The starting design is a nanobody directed at the hydrogenase maturation factor HypA from Desulfovibrionaceae. It lays its CDR3 along the edge of a target strand, while CDR1 and CDR2 rest against a neighbouring helix. All structures and binding outcomes here are computed; none comes from an experiment.

Target: MHEATIVLGALTIVEEEMKKLGLNTVSRITLCRGELACVEEQTLQGCFEIASQTGFAQGAELAIERIPISFKCTRCDTIETTKILPSSCRHCGSEHLNLATGRELYVKNFEAE

Starting nanobody: QVQLQESGGGLVQAGGSLRLSCAASGRTSSVYSYGWFRQAPGKEREFVATIYWSAGDTYYTDSVKGRFTISRDNAKNTVYLQMNSLKPDDTAVYYCAASSLIIFSFEFESLYDYWGQGTQVTVSS

Here is the predicted structure of the unmutated complex.
Amino acid sequence: MHEATIVLGALTIVEEEMKKLGLNTVSRITLCRGELACVEEQTLQGCFEIASQTGFAQGAELAIERIPISFKCTRCDTIETTKILPSSCRHCGSEHLNLATGRELYVKNFEAE
Amino acid sequence: QVQLQESGGGLVQAGGSLRLSCAASGRTSSVYSYGWFRQAPGKEREFVATIYWSAGDTYYTDSVKGRFTISRDNAKNTVYLQMNSLKPDDTAVYYCAASSLIIFSFEFESLYDYWGQGTQVTVSS
């Protein structure tokens, strides 16, 4: 459900942009996805395959680029990329950390003709 | 190349209403989403609402649902935030923001590339 809404929304907006530019078909749409985004990559791909069986996006590829998790220490302003949720800042030891990246989801670009 | 200017802030009694405006100028045809963020004293800036894409769908943080309404007038390149049933906890500087990306994660301020200077809203008890 959520993934299908994202795929259909992306296709709708890409089609609108293609019309403004006088383009007729899209061959590739690239999404940026944070590692903590509440979407399943395989489900996005499956929804895209179904939604792109016909029309301007027939046969198009959905490419997904991953955005790593990073935290900003609110005490020393250090930003560190991590694969797991840290308990404290490696630089100053503070436990006051804010998520800086990792939950993003957006269309990076598309390739069309 | 997009400039944003907020207006409409002020002092209001709890339970009252205000309407904020955000006038957009420059290359506004490249903007896909407009949002409102707010920052209370001593707190991090937080997401309030977004109006997104050509259809103008809306998304709100939970604490303002049912009380705030984001809208836009494309002919005037202006976005509005109607704030009803205001509470002291709504006191903050309100910022208008715009994104030239097609975003789905509306609450992340890093995805908005244009920002206004902010307008103060103060809700007295």

Numbering runs sequentially along each chain, not by an antibody scheme. The binder's Ile102, Phe104 and Ser105 make backbone hydrogen bonds with the target's Val107 and Leu105, and Phe104 reaches between strand and helix. Along that helix, the binder's Tyr32, Trp53 and Ser54 meet the target's Gly9, Ile13, Glu16 and Glu17. This design is the current lead, and every change is made on the binder.

The first candidate has glycine in place of Ser54, phenylalanine in place of Ile102 and histidine in place of Phe104. Predicted affinity is far lower, with no reliable pose. Ser54's hydroxyl, a partner for the target's Glu16, is gone and two hydrophobic anchors are altered, so the blame cannot be divided.

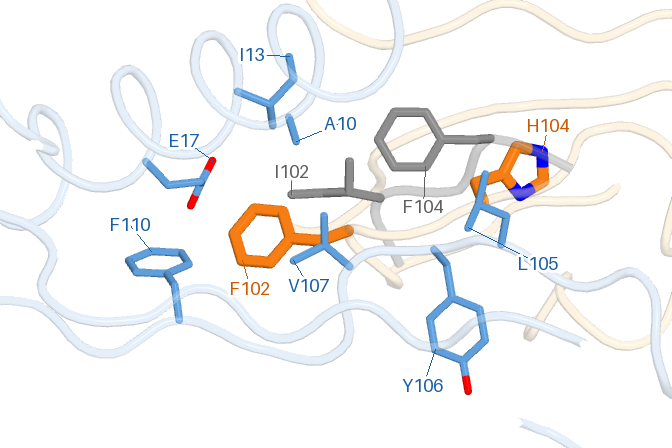
Histidine at 104 and phenylalanine at 102, overlaid on the earlier pose near target Ala10, Ile13 and Val107, with old side chains gray, new ones orange and target residues blue. Throughout, dashed lines are the polar contacts of just the one model drawn; the text counts only contacts that most of the models share.

With arginine in place of both Tyr32 and Ser105, and glutamate in place of Leu111, predicted affinity falls steeply. The nanobody docks differently: Arg32 bonds to the backbone of the target's Ala112, Arg105 lies against its Tyr106 and Glu111 against its Lys108. Ser105's hydrogen bonds to the strand are lost.

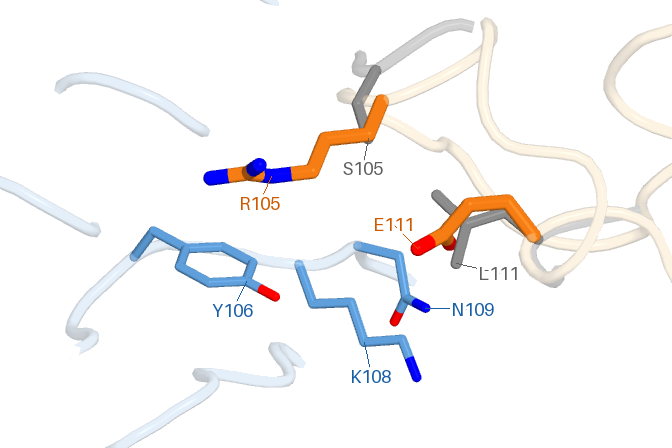
Arginine at 105 and glutamate at 111 near target Tyr106 and Lys108, with the old binder overlaid on the new pose.

Glycine in place of Ser105, alone, is predicted to destabilize the complex severely, leaving no trustworthy pose. Serine holds the backbone of the target's Leu105 through both main chain and side chain. Glycine has no hydroxyl and may also loosen the loop.

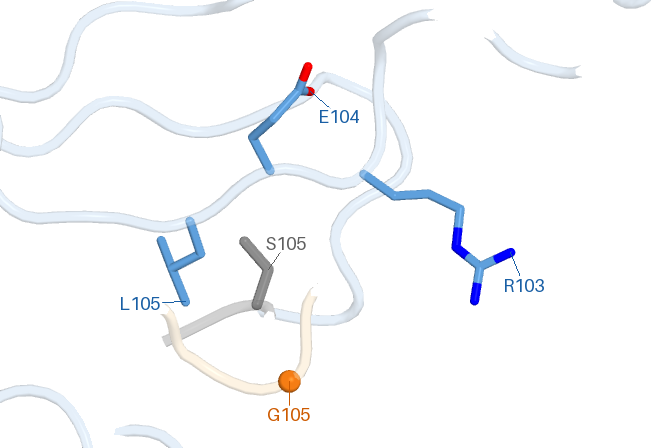
Glycine at 105 beside target Arg103, Glu104 and Leu105.

Next come histidine in place of Tyr32, isoleucine in place of Leu101 and methionine in place of Phe104. Predicted affinity is much lower and the placement uncertain. The replaced residues cover both helix and strand, so several modest disturbances may add up.

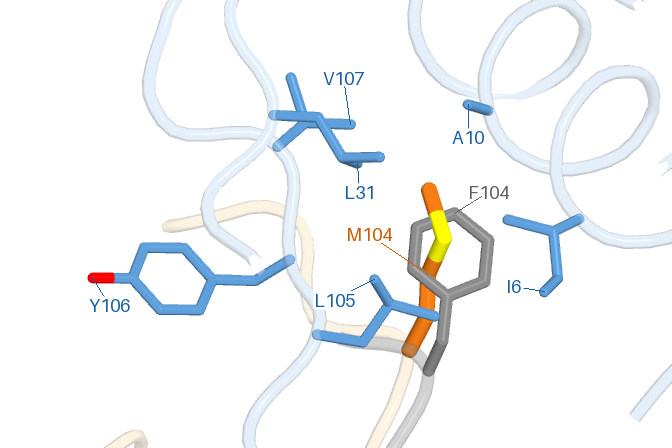
Methionine at 104 among target Ile6, Ala10, Leu105 and Val107.

Arginine in place of both Trp53 and Phe108, with valine in place of Leu111, sharply decreases predicted affinity. No convincing pose emerges. Two aromatic contacts give way to charges, one of them near the target's Arg103, where repulsion is conceivable.

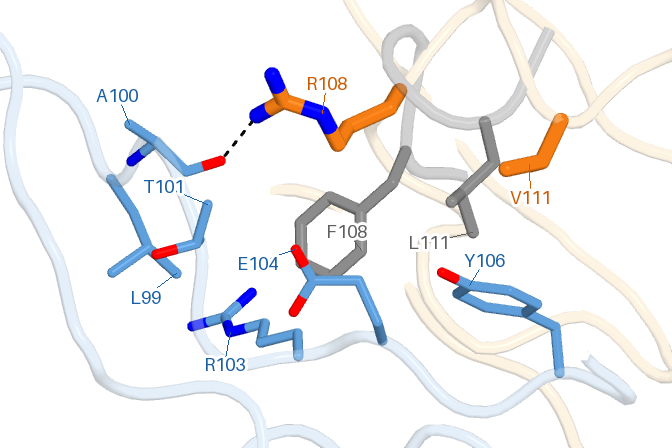
Arginine at 108 and valine at 111 near target Arg103, Glu104 and Tyr106.

For glutamate in place of Leu101, predicted affinity is far lower. The new side chain still meets the target's Tyr106, but a carboxylate probably suits that ring less well than leucine does. The binder's Tyr32 also leaves the target's Ile13, while Phe104 gains a contact with its Gly9.

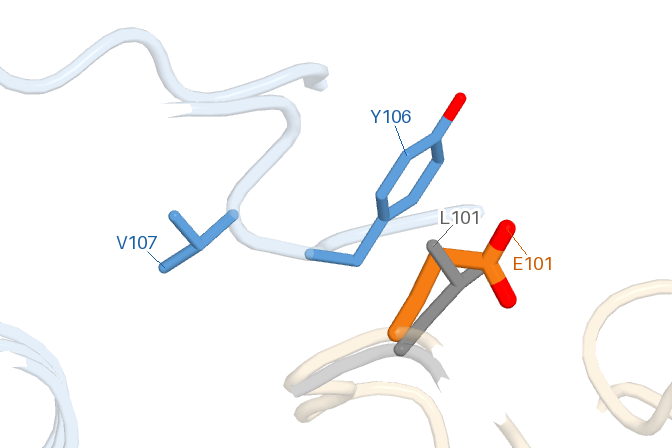
Glutamate at 101 beside target Tyr106 and Val107.

A candidate with valine in place of Ile103, glycine in place of Ser105 and threonine in place of Phe108 has much lower predicted affinity and cannot be placed with confidence. Gly105 does this alone, so we learn little about trimming the side chains that face the target's Tyr106 and Arg103.

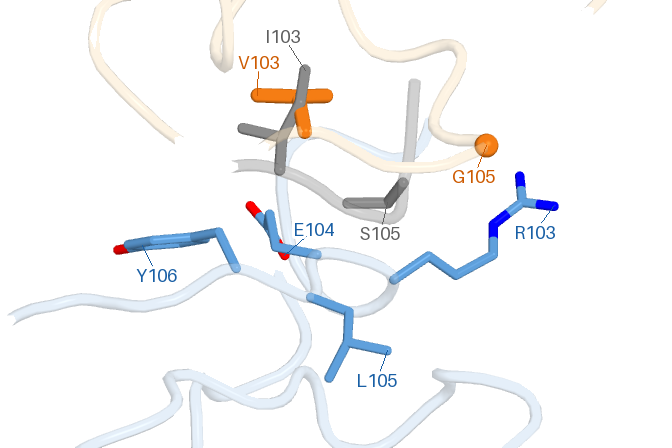
Glycine at 105 and valine at 103, overlaid on the earlier pose near target Leu105 and Tyr106.

Alanine in place of Ser105 is predicted to destabilize the complex greatly, again without a dependable pose. Alanine removes the hydroxyl without adding glycine's flexibility, which suggests that the side-chain bond to the target's Leu105 backbone is what matters.

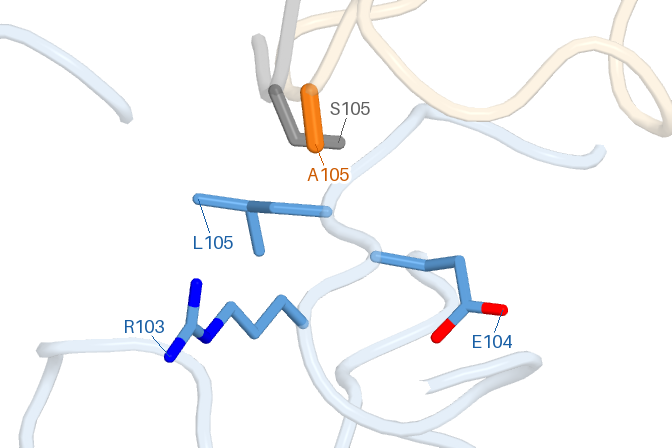
Alanine at 105 beside target Glu104 and Leu105.

Put lysine in place of Tyr32, tyrosine in place of Ser110 and asparagine in place of Leu111, and predicted affinity drops heavily. The pose is unresolved. Ser110 only grazes the target's Glu104, so losing the greasy contacts of Tyr32 and Leu111 could matter more, though tyrosine might also crowd the site.

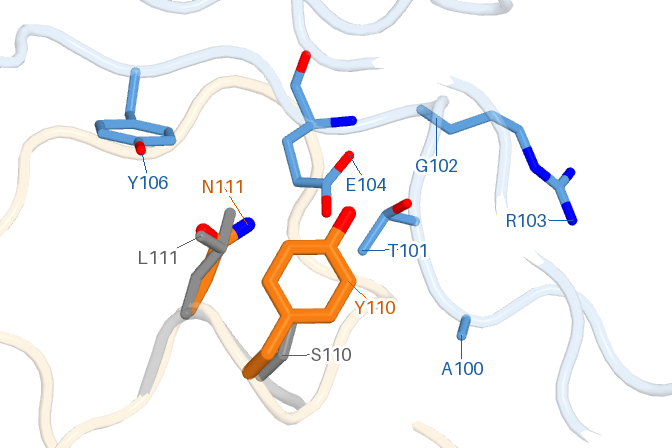
Asparagine at 111 and tyrosine at 110, overlaid on the earlier pose near target Glu104 and Tyr106.

Tyrosine in place of Ile102, asparagine in place of Ser110 and lysine in place of Leu111 give far lower predicted affinity, with no settled pose. Ile102 fits between the target's Ile13 and Val107, where a ring may be too bulky, but the changes are not separated.

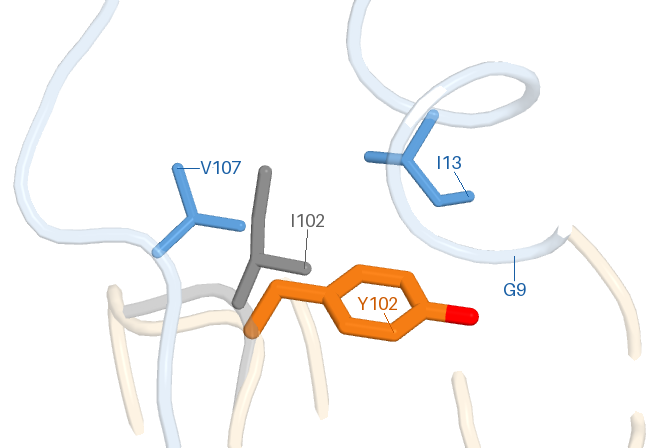
Tyrosine at 102, overlaid on the earlier pose near target Ile13 and Val107.

With phenylalanine in place of Leu101, predicted affinity is lower. Contact with the target's Tyr106 survives, but the binder's Tyr32 loses the target's Ile13 and Glu17, and Trp53 loses its Gly9. The larger ring seems to shift the nanobody against the helix.

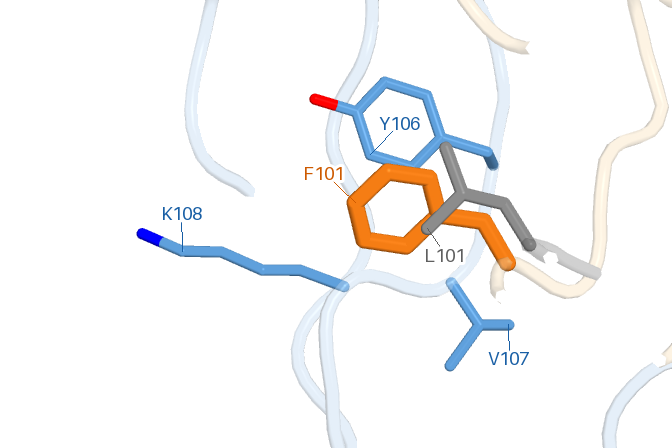
Phenylalanine at 101 beside target Tyr106 and Lys108.

Threonine in place of Trp53, leucine in place of Phe104 and glycine in place of Ser105 decrease predicted affinity greatly, and the docking is unreliable. Losing the serine's hold on the strand could account for this, leaving the other two changes unjudged.

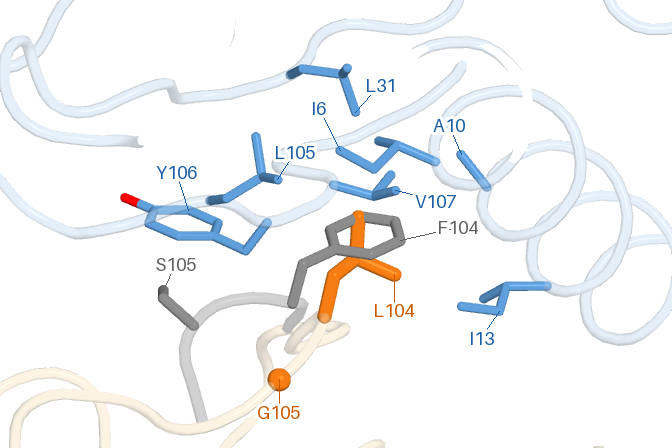
Leucine at 104 and glycine at 105 near target Ala10, Leu105 and Val107.

Predicted affinity is also far lower with phenylalanine in place of Leu101, asparagine in place of Phe104 and aspartate in place of Phe108. No pose is credible. Phe101 already carries a cost, and a polar amide probably sits poorly against the target's Ile6, Ala10 and Val107.

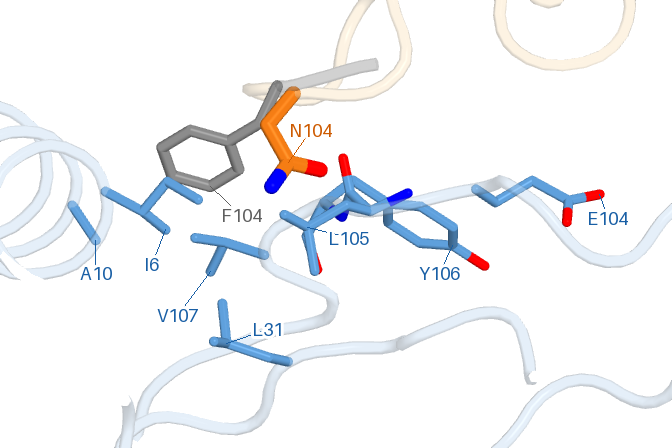
Asparagine at 104, overlaid on the earlier pose near target Ile6, Ala10 and Val107.

Aspartate in place of Phe108, alone, increases predicted affinity, and this candidate becomes the current lead. The local contacts do not explain it: packing against the target's Arg103 and Glu104 gives way to a like charge near Glu104. A new hydrogen bond from the binder's framework Glu44 to the target's Asn98 may compensate.

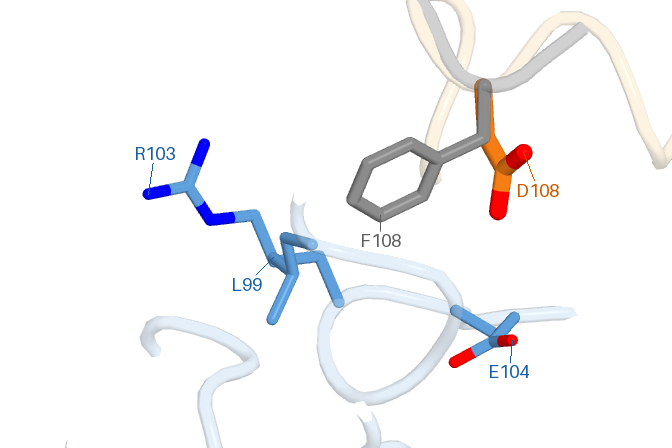
Aspartate at 108 near target Arg103 and Glu104.

On that background, serine in place of Asp57 and leucine in place of both Phe104 and Asp108 are predicted to stabilize the complex, and all three are carried forward. Leu104 keeps the backbone bond and lies against the target's Ala10, Leu105 and Tyr106. Leu108 restores packing without the like charge, and Ser57 brushes the target's Thr12. The binder's Tyr32 and Glu44 lose their earlier contacts, but CDR2 gains some: Tyr52 with the target's Ile13, Ala55 with its Glu16, and Ser54 a hydrogen bond with its Glu17. No single change can be credited.

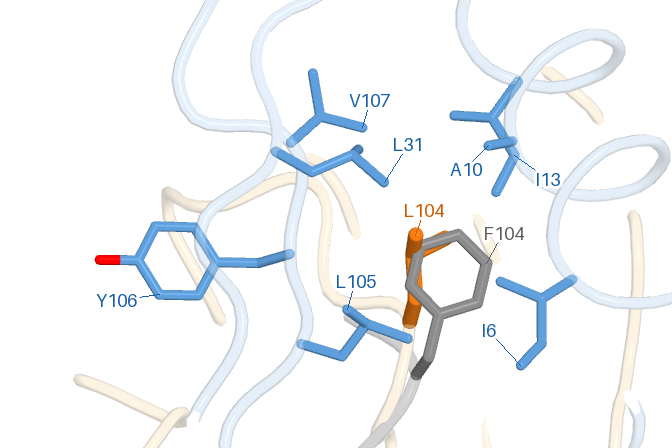
Leucine at 104 among target Ala10, Leu105 and Tyr106.

Isoleucine in place of Tyr52 makes predicted affinity much lower than the current lead's. Both residues touch the target's Ile13, so the contacts leave the loss unexplained. Perhaps the ring helps support the loops.

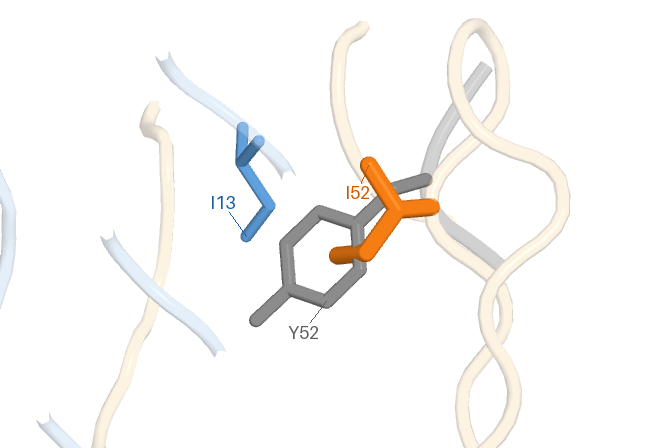
Isoleucine at 52 beside target Ile13.

With alanine in place of Ser33, proline in place of Ile103 and asparagine in place of Ser110, predicted affinity is higher, making this the current lead. Where Ser110 had no steady partner, Asn110 hydrogen-bonds to the target's Glu104 and the backbone of its Ala100. That is a plausible source of the gain, though not isolated. Ala33 stays clear of the target, and Pro103, like isoleucine, only skims it but may stiffen CDR3.

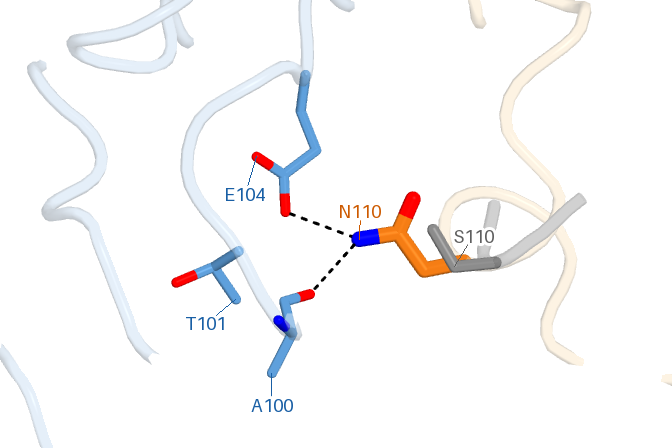
Asparagine at 110 near target Ala100 and Glu104.

Phenylalanine in place of Leu101, glutamine in place of Ile102 and arginine in place of Asn110 are predicted to destabilize the complex strongly, and no firm pose remains. The asparagine's hydrogen bonds are given up, and a polar group replaces the side chain between the target's Ile13 and Val107.

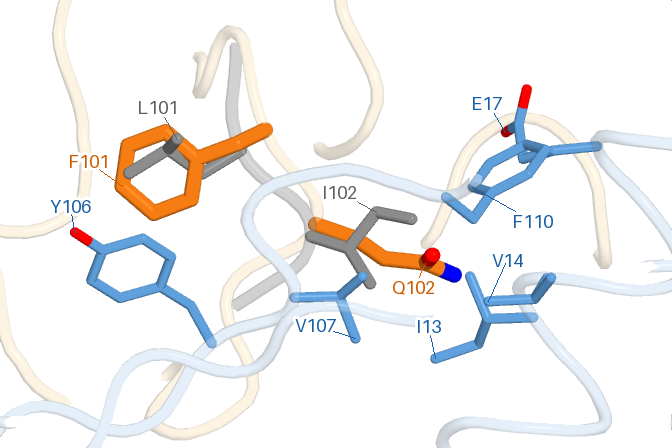
Glutamine at 102 and phenylalanine at 101, overlaid on the earlier pose near target Ile13, Tyr106 and Val107.

The best design overall therefore carries Ala33, Ser57, Pro103, Leu104, Leu108 and Asn110. Its interface is confidently modelled, and its predicted affinity is far higher than the starting design's.

Final nanobody: QVQLQESGGGLVQAGGSLRLSCAASGRTSSVYAYGWFRQAPGKEREFVATIYWSAGSTYYTDSVKGRFTISRDNAKNTVYLQMNSLKPDDTAVYYCAASSLIPLSFELENLYDYWGQGTQVTVSS

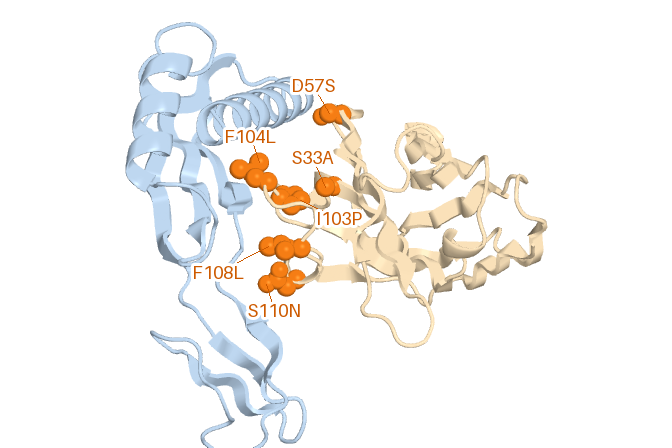
The final complex, with the target pale blue, the binder pale orange and side chains that differ from the start as orange spheres.

The predictions favor a CDR3 that pairs with the target's strand at Leu105 and Val107. The clearest requirement is serine at binder position 105, where neither glycine nor alanine substitutes. Around it they favor aliphatic side chains: leucine at 101 and 111 against the target's Tyr106, isoleucine at 102 between its Ile13 and Val107, and leucine at 104 by its Ala10. Binder position 108 need not be aromatic, and asparagine at 110 offers hydrogen bonds near the target's Glu104. On the helix, the binder's Tyr52 covers the target's Ile13 and Ser54 bonds to its Glu17. Avoid glutamate or phenylalanine at binder position 101 and isoleucine at 52. Rings at 102 and polar residues at 102, 104 or 111 also look unfavorable, although they were tried only alongside other changes.